The target is the DUF971 domain-containing protein from Chitinibacteraceae.

Target sequence: MNPVQLELTPKVLRVSWADLRAEFSFPQLRAECRCTECQAAWLQGEKPDIQPGLVVRDITLIGYYAIQLHFSDGHERGIFPWDYLYKLAINH

Starting binder, a nanobody, with both chains numbered sequentially from their first residue: QVQLVETGGGLVQAGGSLRLSCAASGNIDSIDLMGWFRQAPGKQRELVAAIYDFGLEQYADSVKGRFTISRDNTKGSVYLQMNSLKPEDTAVYYCAAVEDLFSDTPSYYWGRGTQVTVSS

Here is the predicted structure of the unmutated complex.
């Protein structure tokens, strides 16, 4: 389900669908990252070290399916499908 | 259950090429991500390359431009073309697959590994 609006602010990522609006903090997004590097770390028992002041510097669109988030800690492979973001929003 | 079988490893001189294959069998309909990890002696297992079911490819910085991952979704197979091989690429290469990656309970599957040795 594709959103109707996406807004990156200094504090949050705002995503709006026709039926739902959500705000995601950057530490939350970093903790919920499921990219291949995060999966490799998790399988080795490692957790992300989420630094104070973490922000998303930039967003890359991945076709019509997802966004790639570029975190300020150098983690730039974070892939977030629109359906995953929607699921995170409704489970709060 | 998903089973993964790697083939294509071996000994090659520096500058050479190898192609790894990974065949997936079992209940593969829910596999969202497939890829390759490698482990050299005394080192942690590290990502080499991965491909999502929607086609996005991700590569470790150390292999960008030299390695290419591809996936045949109809056969449940993933391939790693390794060009311009260096002695530093010497490792056991493991195929991996992730089922239900974005769910609350993803499942992870690993192959037994295939040895790649690059002589100087």
């Amino acid at each position: 389900m594709n959103p109707v609006q996406l807004e990156l602010t200094p504090k949050v990522l705002r995503v709006s669908w026709a039926d739902l609006r959500a705000e995601f903090s950057f530490p939350q997004l970093r903790a919920e990252c499921r990219c291949t590097e995060c999966q490799a770390a998790w399988l080795q028992g490692e957790k992300p070290d989420i630094q104070p002041g973490l922000v998303v510097r930039d967003i890359t669109l991945i076709g019509y399916y997802a966004i790639q988030l570029h975190f300020s800690d150098g983690h730039e492979r974070g892939i977030f499908p629109w359906d995953y973001l929607y699921k995170l929003a409704i489970n709060h | 259950q998903v089973q993964l079988v790697e083939t294509g490893g071996g000994l090659v001189q520096a500058g050479g090429s190898l192609r790894l294959s990974c065949a997936a069998s079992g209940n593969i309909d829910s596999i969202d991500l497939m890829g390759w990890f490698r482990q050299a002696p005394g080192k942690q297992r590290e990502l080499v390359a991965a491909i999502y079911d929607f086609g996005l490819e991700q590569y470790a910085d150390s292999v960008k431009g030299r390695f290419t991952i591809s996936r045949d979704n109809t056969k449940g197979s993933v391939y790693l073309q390794m060009n311009s091989l260096k002695p530093e690429d010497t490792a056991v290469y493991y195929c991996a697959a992730v089922e239900d990656l974005f769910s609350d309970t993803p499942s992870y599957y690993w192959g037994r590994g295939t040895q790649v040795t690059v002589s100087s």

Every structure and binding outcome described here was computed by a model; none has been measured in a laboratory.

Will the target be bound less tightly after V98W, a change in the nanobody's third binding loop, CDR3? No, more tightly, according to the prediction, and V98W becomes the current lead. The starting design has no reliable modelled pose, so Val98's own contacts can't be described. In the new model, Trp98 hydrogen-bonds to the target's Gln39 and rests against Gln39 and Leu43, two helix residues. A likely reason is that the large aromatic ring offers far more surface than valine, plus a polar group that valine lacks.

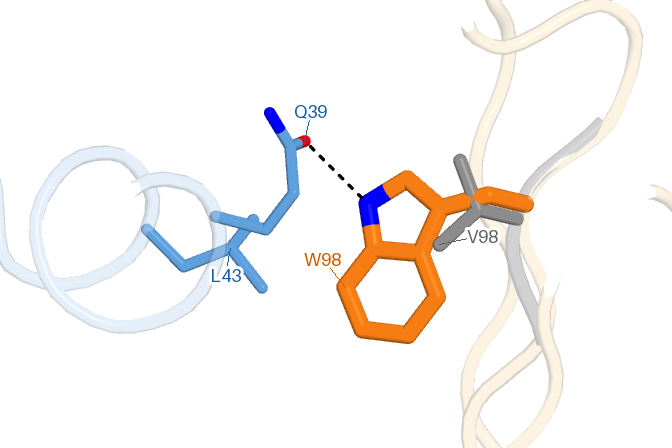
Close-up of V98W, with the old side chain in gray, the new one in orange and the target's Gln39 and Leu43 in blue. Only one of the repeated predictions is pictured each time, with dashes for its possible hydrogen bonds; the text follows the consensus of the predictions, so the two can differ.

If F102Q were the only difference from the current lead, would binding remain the same? No, it is predicted to decrease sharply, so the lead stays as it is. Phe102 is also in CDR3, where it nestles against the target's Arg34, Pro81 and Tyr84. With Gln102, the model finds no placement it can trust, so there are no new contacts to compare. Glutamine is polar and has no ring, which probably makes it a poor replacement for phenylalanine beside a proline and a tyrosine.

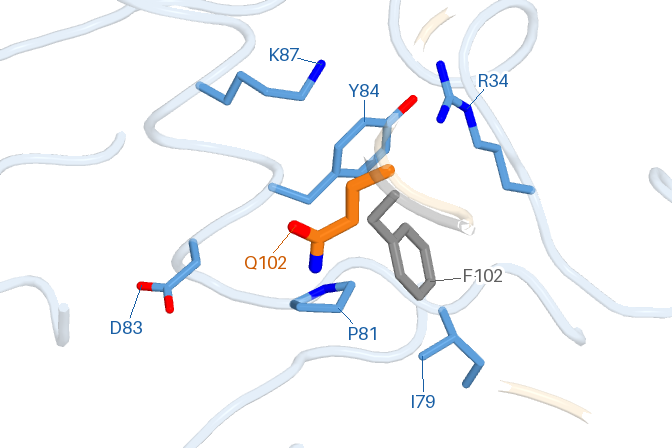
Close-up of F102Q, with the variant laid onto the earlier design's pose and target residues Arg34, Ile79, Pro81, Asp83, Tyr84 and Lys87 drawn.

Does L101F make this binder stickier to the target? No, much less sticky, the model expects, and the change is dropped. In the lead, Leu101 in CDR3 touches the target's Arg34 and Gln39 with its side chain, while its backbone hydrogen-bonds to Arg34. The Phe101 variant yields no dependable pose. Both residues are hydrophobic, so greasiness alone can't be the issue; the bulkier ring may simply be too big for this spot.

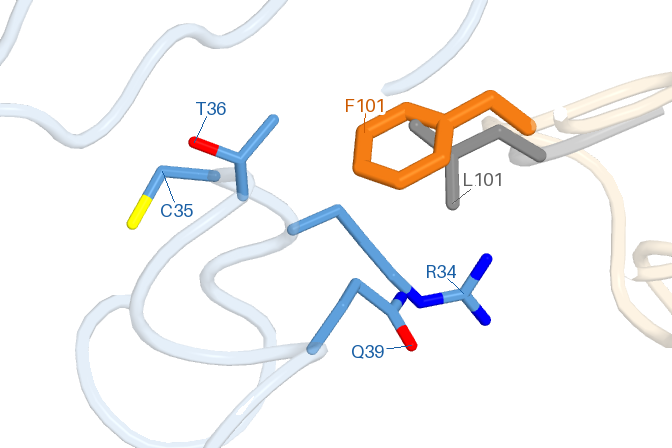
Close-up of L101F, with target residues Arg34, Cys35, Thr36 and Gln39 drawn.

Is the W98Y variant worse at binding the target than the current lead? Yes, it is predicted to be worse, though not drastically so, and Trp98 stays. That tryptophan supplies a hydrogen bond to the target's Gln39 and contact with Gln39 and Leu43. For Tyr98 the model can't settle on a convincing arrangement, so it's unclear which of these contacts would survive. Tyrosine is aromatic and can hydrogen-bond too, but its ring is smaller, which may be what counts here.

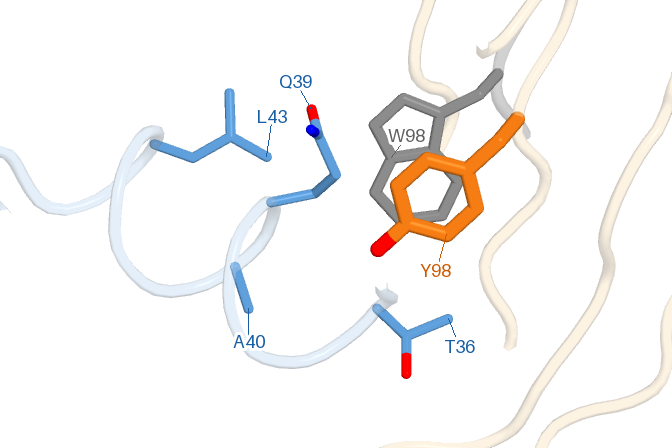
Close-up of W98Y, with target residues Thr36, Gln39, Ala40 and Leu43 drawn.

True or false: F102W makes the binder a weaker binder of the target. False; it becomes a much stronger binder by prediction, and the current lead now carries both V98W and F102W. Trp102 lies against the same target residues as Phe102 did: Arg34, Pro81 and Tyr84. Its larger aromatic surface may make more of that site. The surroundings shift as well. The binder's Tyr52 trades its contact with Thr36 of the target for a hydrogen bond to it, while Leu33 loses its touch on Thr36 and Gln58 its hydrogen bond to that residue's backbone.

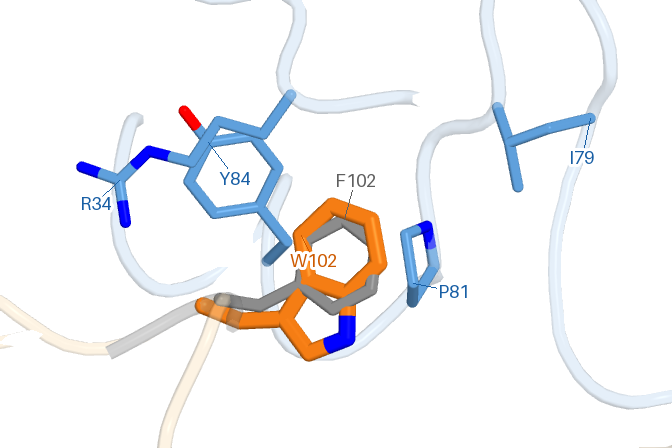
Close-up of F102W, with target residues Arg34, Ile79, Pro81 and Tyr84 drawn.

Will the target be bound less tightly after L101V? Yes, far less tightly in the model's estimate, so Leu101 remains. As before, leucine's side chain reaches the target's Arg34 and Gln39, and its backbone hydrogen-bonds to Arg34. The Val101 variant has no pose worth reading in detail. Valine is just as hydrophobic in character but shorter, so it may fill this position too poorly. Taken with L101F, this suggests a site that is sensitive to size in both directions.

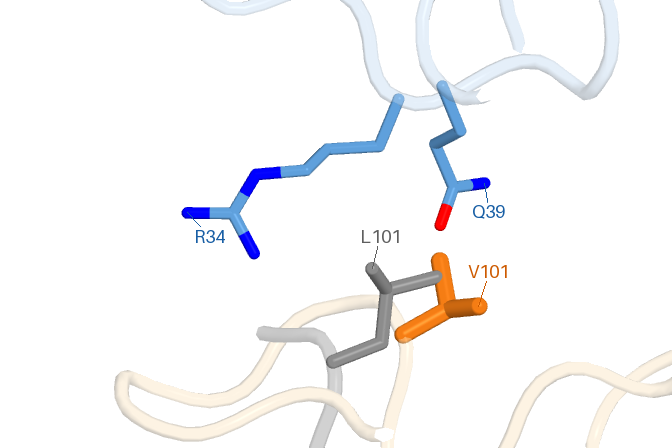
Close-up of L101V, with target residues Arg34 and Gln39 drawn.

If L101N were the only difference from the current lead, would binding remain the same? No, it would decrease greatly, the prediction says, and the change is not kept. This time there is a pose to inspect. Asn101 keeps the backbone hydrogen bond to the target's Arg34, and its side chain adds hydrogen bonds to Arg34's backbone and to Gln39. What goes is leucine's hydrophobic contact with those two residues. Elsewhere, Tyr52 loses its hydrogen bonds to Thr36 of the target and Trp98 loses its own to Gln39, while Leu33 gains contact with Thr36. The new polar contacts apparently don't repay the lost greasy surface and the disturbance around it.

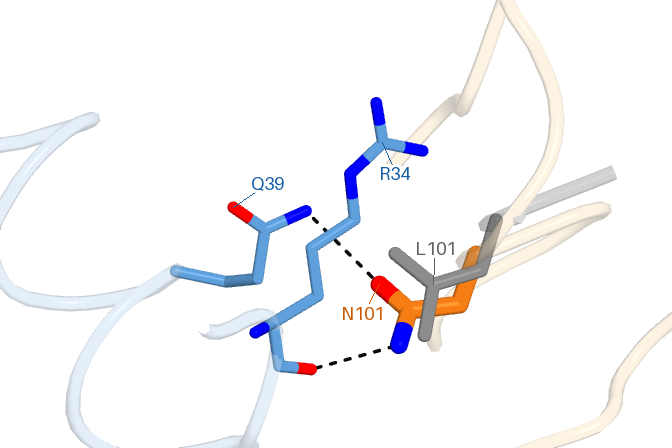
Close-up of L101N, with target residues Arg34 and Gln39 drawn.

Does W102R make this binder stickier to the target? No, it is expected to be far less sticky, and Trp102 is retained. The tryptophan sits against the target's Arg34, Pro81 and Tyr84. With Arg102 in its place, the model offers no pose that can be relied on. Arginine brings a positive charge to a spot beside the target's own Arg34, and it gives up the aromatic ring; either could plausibly hurt.

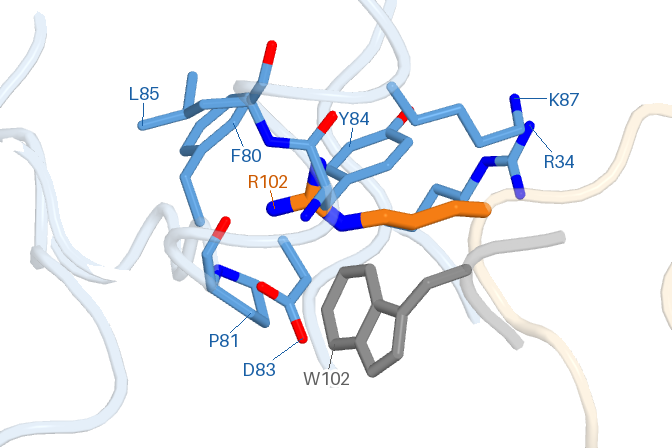
Close-up of W102R, with the variant laid onto the earlier design's pose and target residues Arg34, Phe80, Pro81, Asp83, Tyr84, Leu85 and Lys87 drawn.

Is the W98E variant worse at binding the target than the current lead? Yes, it is much worse by prediction, so the lead is unchanged. Trp98's hydrogen bond to the target's Gln39 and its contact with Leu43 disappear. Glu98 instead hydrogen-bonds to Thr36 and lies near Thr36 and Gln39. Around it, Tyr52 loses its hydrogen bonds to Thr36 and the backbone of the binder's Arg45 loses one to the target's Gln44, though Leu33, Phe37 and Leu47 pick up some new contacts. A small charged side chain probably can't stand in for tryptophan's broad hydrophobic face.

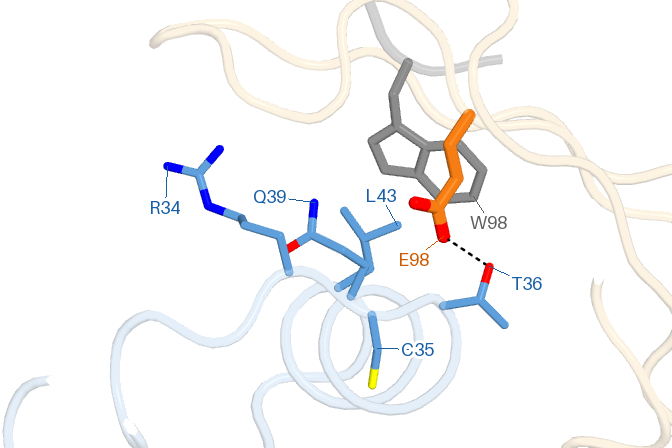
Close-up of W98E, with target residues Arg34, Cys35, Thr36, Gln39 and Leu43 drawn.

True or false: L56I, a change in the second binding loop, CDR2, makes the binder a weaker binder of the target. True; it is predicted to become much weaker, and Leu56 stays. The direct contacts hardly explain this, because Ile56 rests on the same two target strand residues, Ile62 and Ile79, as Leu56 did. Nearby, Tyr52 loses its hydrogen bond to the side chain of the target's Thr36, while Gln58 gains one to the backbone of Arg77. Isoleucine has the same size and greasiness but a different branching, so shape may be the sticking point.

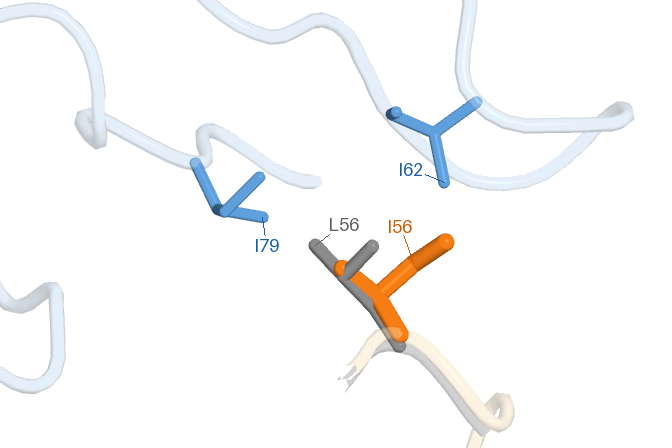
Close-up of L56I, with target residues Ile62 and Ile79 drawn.

Will the target be bound less tightly after T105K? No, about equally tightly, by the model's reckoning. With nothing gained, the current lead stands. Residue 105 belongs to CDR3, but neither Thr105 nor Lys105 holds any lasting contact with the target. That fits the flat result: even a swap from a small neutral side chain to a long charged one seems to matter little where the target is out of reach.

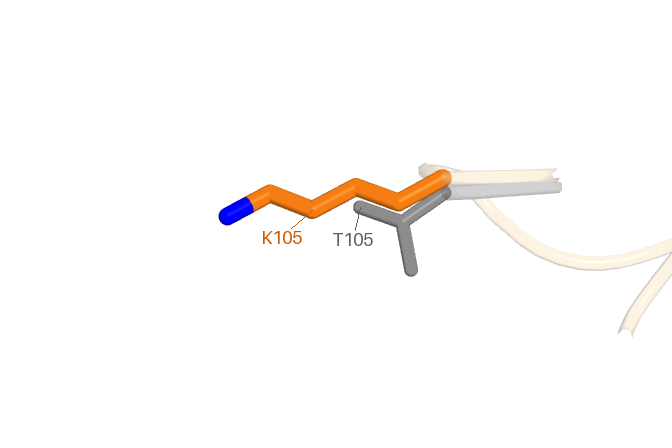
Close-up of T105K, where no target residue is close enough to be drawn.

If L101Y were the only difference from the current lead, would binding remain the same? No, it would decrease strongly, according to the computation, so Leu101 survives again. Its side-chain contacts with the target's Arg34 and Gln39, and its backbone hydrogen bond to Arg34, are the features at stake. Tyr101 gives no trustworthy pose to set beside them. Tyrosine is both bulkier and more polar than leucine, and the bulk alone may be too much, as with phenylalanine.

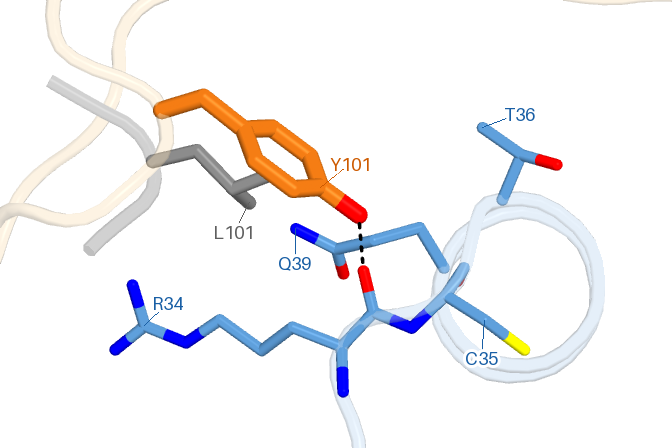
Close-up of L101Y, with target residues Arg34, Cys35, Thr36 and Gln39 drawn.

Does F54Y make this binder stickier to the target? No, it is predicted to be far less sticky, and Phe54 is kept. This CDR2 residue lies against the target's Ile62 and Tyr65, and Tyr54 still touches both. The visible losses are next door: Leu56 no longer reaches Ile62, and Tyr52 gives up its hydrogen bonds to Thr36 of the target. The added hydroxyl, a polar group at a hydrophobic contact, may be what the site tolerates badly.

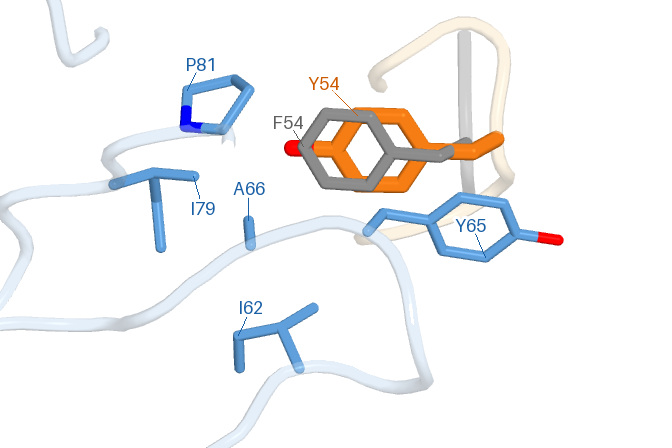
Close-up of F54Y, with target residues Ile62, Tyr65, Ala66, Ile79 and Pro81 drawn.

Is the L33H variant worse at binding the target than the current lead? Yes, it is much worse in the model's view, so the change is discarded. Leu33, in the first binding loop, CDR1, makes only glancing contact with the target's Thr36 and Gln39. The His33 variant has no well-defined pose, and such slight contacts don't account for so large a predicted drop. One possibility is that a polar ring is unwelcome where a greasy side chain sat, but the evidence here is thin.

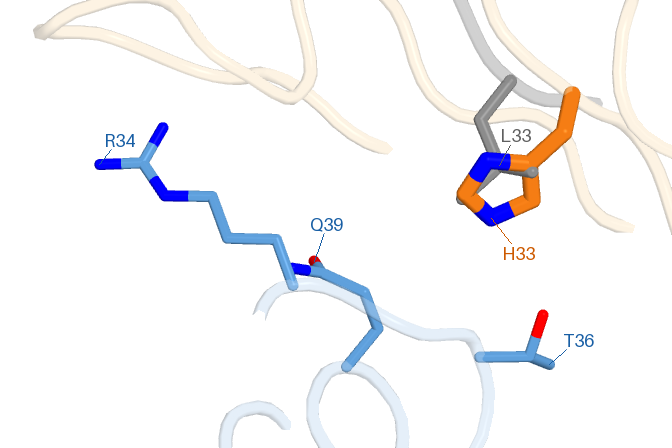
Close-up of L33H, with target residues Arg34, Thr36 and Gln39 drawn.

True or false: Q58E makes the binder a weaker binder of the target. False; it becomes a stronger binder by prediction, and the current lead now combines V98W, F102W and Q58E. In CDR2, Gln58 hydrogen-bonds to the target's Thr36 and lies along Arg77. Glu58 gives up that hydrogen bond but stays against both residues and forms a salt bridge with Arg77. The binder's Lys64, previously an unfavorable like charge close to Arg77, is no longer so near. A negative side chain facing a positive one is the natural explanation.

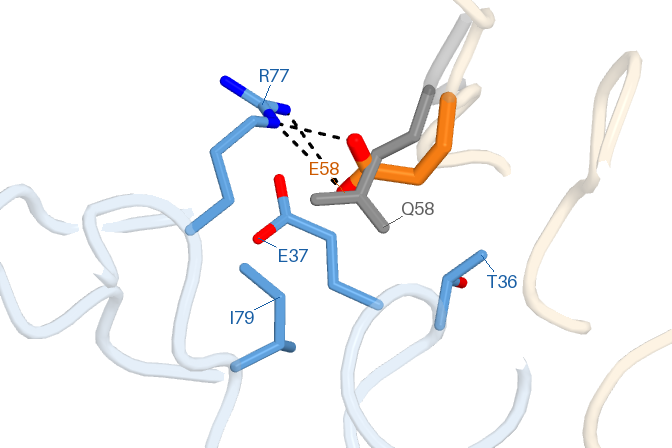
Close-up of Q58E, with target residues Thr36, Glu37, Arg77 and Ile79 drawn.

Will the target be bound less tightly after W102Y? Yes, far less tightly, the model predicts, and Trp102 holds its place. On paper Tyr102 looks capable: it still touches the target's Arg34, Pro81 and Tyr84, and it adds a side-chain hydrogen bond to the backbone of Ile79 and a backbone one to Lys87. But Phe37 loses contact with the target's Leu43, Leu47 with Ala40, and Tyr52 its hydrogen bond to Thr36's backbone. Tyrosine's smaller ring may not support the site as tryptophan does.

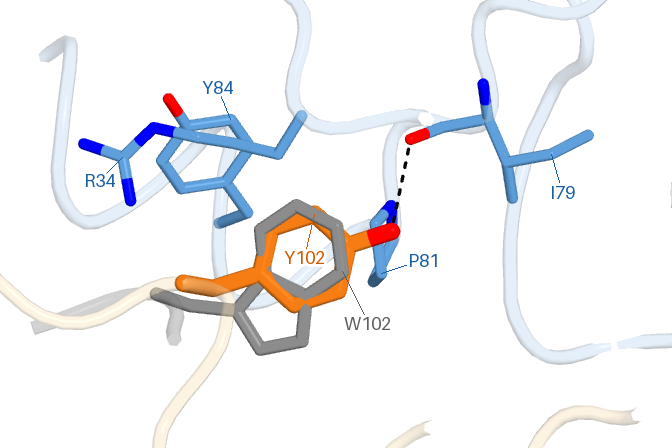
Close-up of W102Y, with target residues Arg34, Ile79, Pro81 and Tyr84 drawn.

If F54L were the only difference from the current lead, would binding remain the same? No, it would decrease heavily by prediction, and Phe54 stays. Leu54 still reaches the target's Tyr65 but loses Ile62. Further off, the same framework contacts with Leu43 and Ala40 vanish, as does Tyr52's hydrogen bond to the backbone of Thr36, while Glu58 and Trp102 each gain a hydrogen bond. Leucine is hydrophobic but lacks the aromatic ring, which is probably the more important feature here.

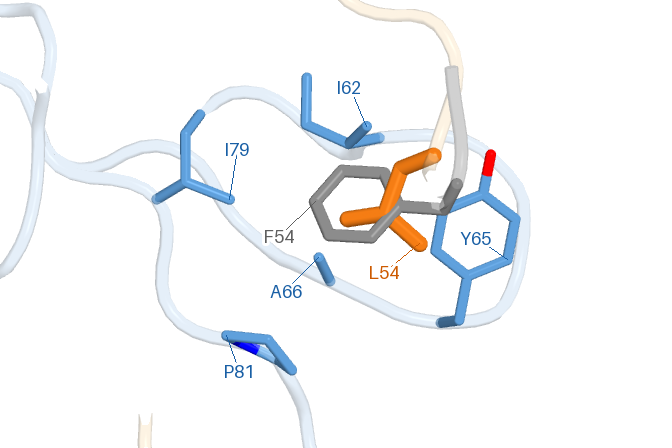
Close-up of F54L, with target residues Ile62, Tyr65, Ala66, Ile79 and Pro81 drawn.

The overall best is therefore the starting nanobody with V98W, F102W and Q58E, and it is predicted to bind far more tightly than the start did.

Final design: QVQLVETGGGLVQAGGSLRLSCAASGNIDSIDLMGWFRQAPGKQRELVAAIYDFGLEEYADSVKGRFTISRDNTKGSVYLQMNSLKPEDTAVYYCAAWEDLWSDTPSYYWGRGTQVTVSS

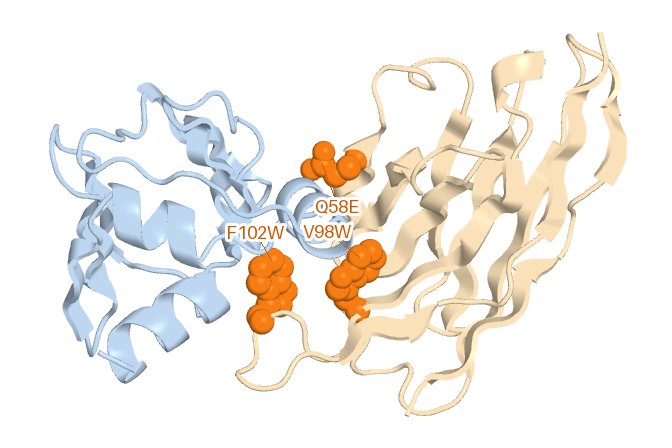
The whole final complex, with the target in pale blue, the binder in pale orange and the side chains that differ from the start shown as orange spheres.

What does this target want from a binder? The predictions favor a CDR3 built around three side chains. Position 102 calls for tryptophan against Arg34, Pro81 and Tyr84: phenylalanine is second best, while tyrosine, glutamine and arginine all fall well short of the lead they were tried in. Position 98 also favors tryptophan, near Gln39 and Leu43, over valine, tyrosine or glutamate. Position 101 wants leucine itself, since larger, smaller and polar replacements all fare badly.

In CDR2, the predictions favor a plain phenylalanine at 54, facing Ile62 and Tyr65, and leucine at 56, against Ile62 and Ile79, though the contacts don't fully explain why isoleucine fails there. Position 58 suits a negative charge that can pair with the target's Arg77. Leucine at 33 is also best left alone, for reasons that remain unclear, whereas 105 looks free to vary, at least between threonine and lysine.

The final model also shows Tyr52 hydrogen-bonding to Thr36, Asp104 in a salt bridge with Lys87, and Tyr108 reaching Gln39 and Trp42. None of these was changed, so their importance is untested. The main things to avoid are polar or charged swaps at the hydrophobic contacts, and the assumption that a similar side chain, or an extra hydrogen bond, will make up for a lost fit.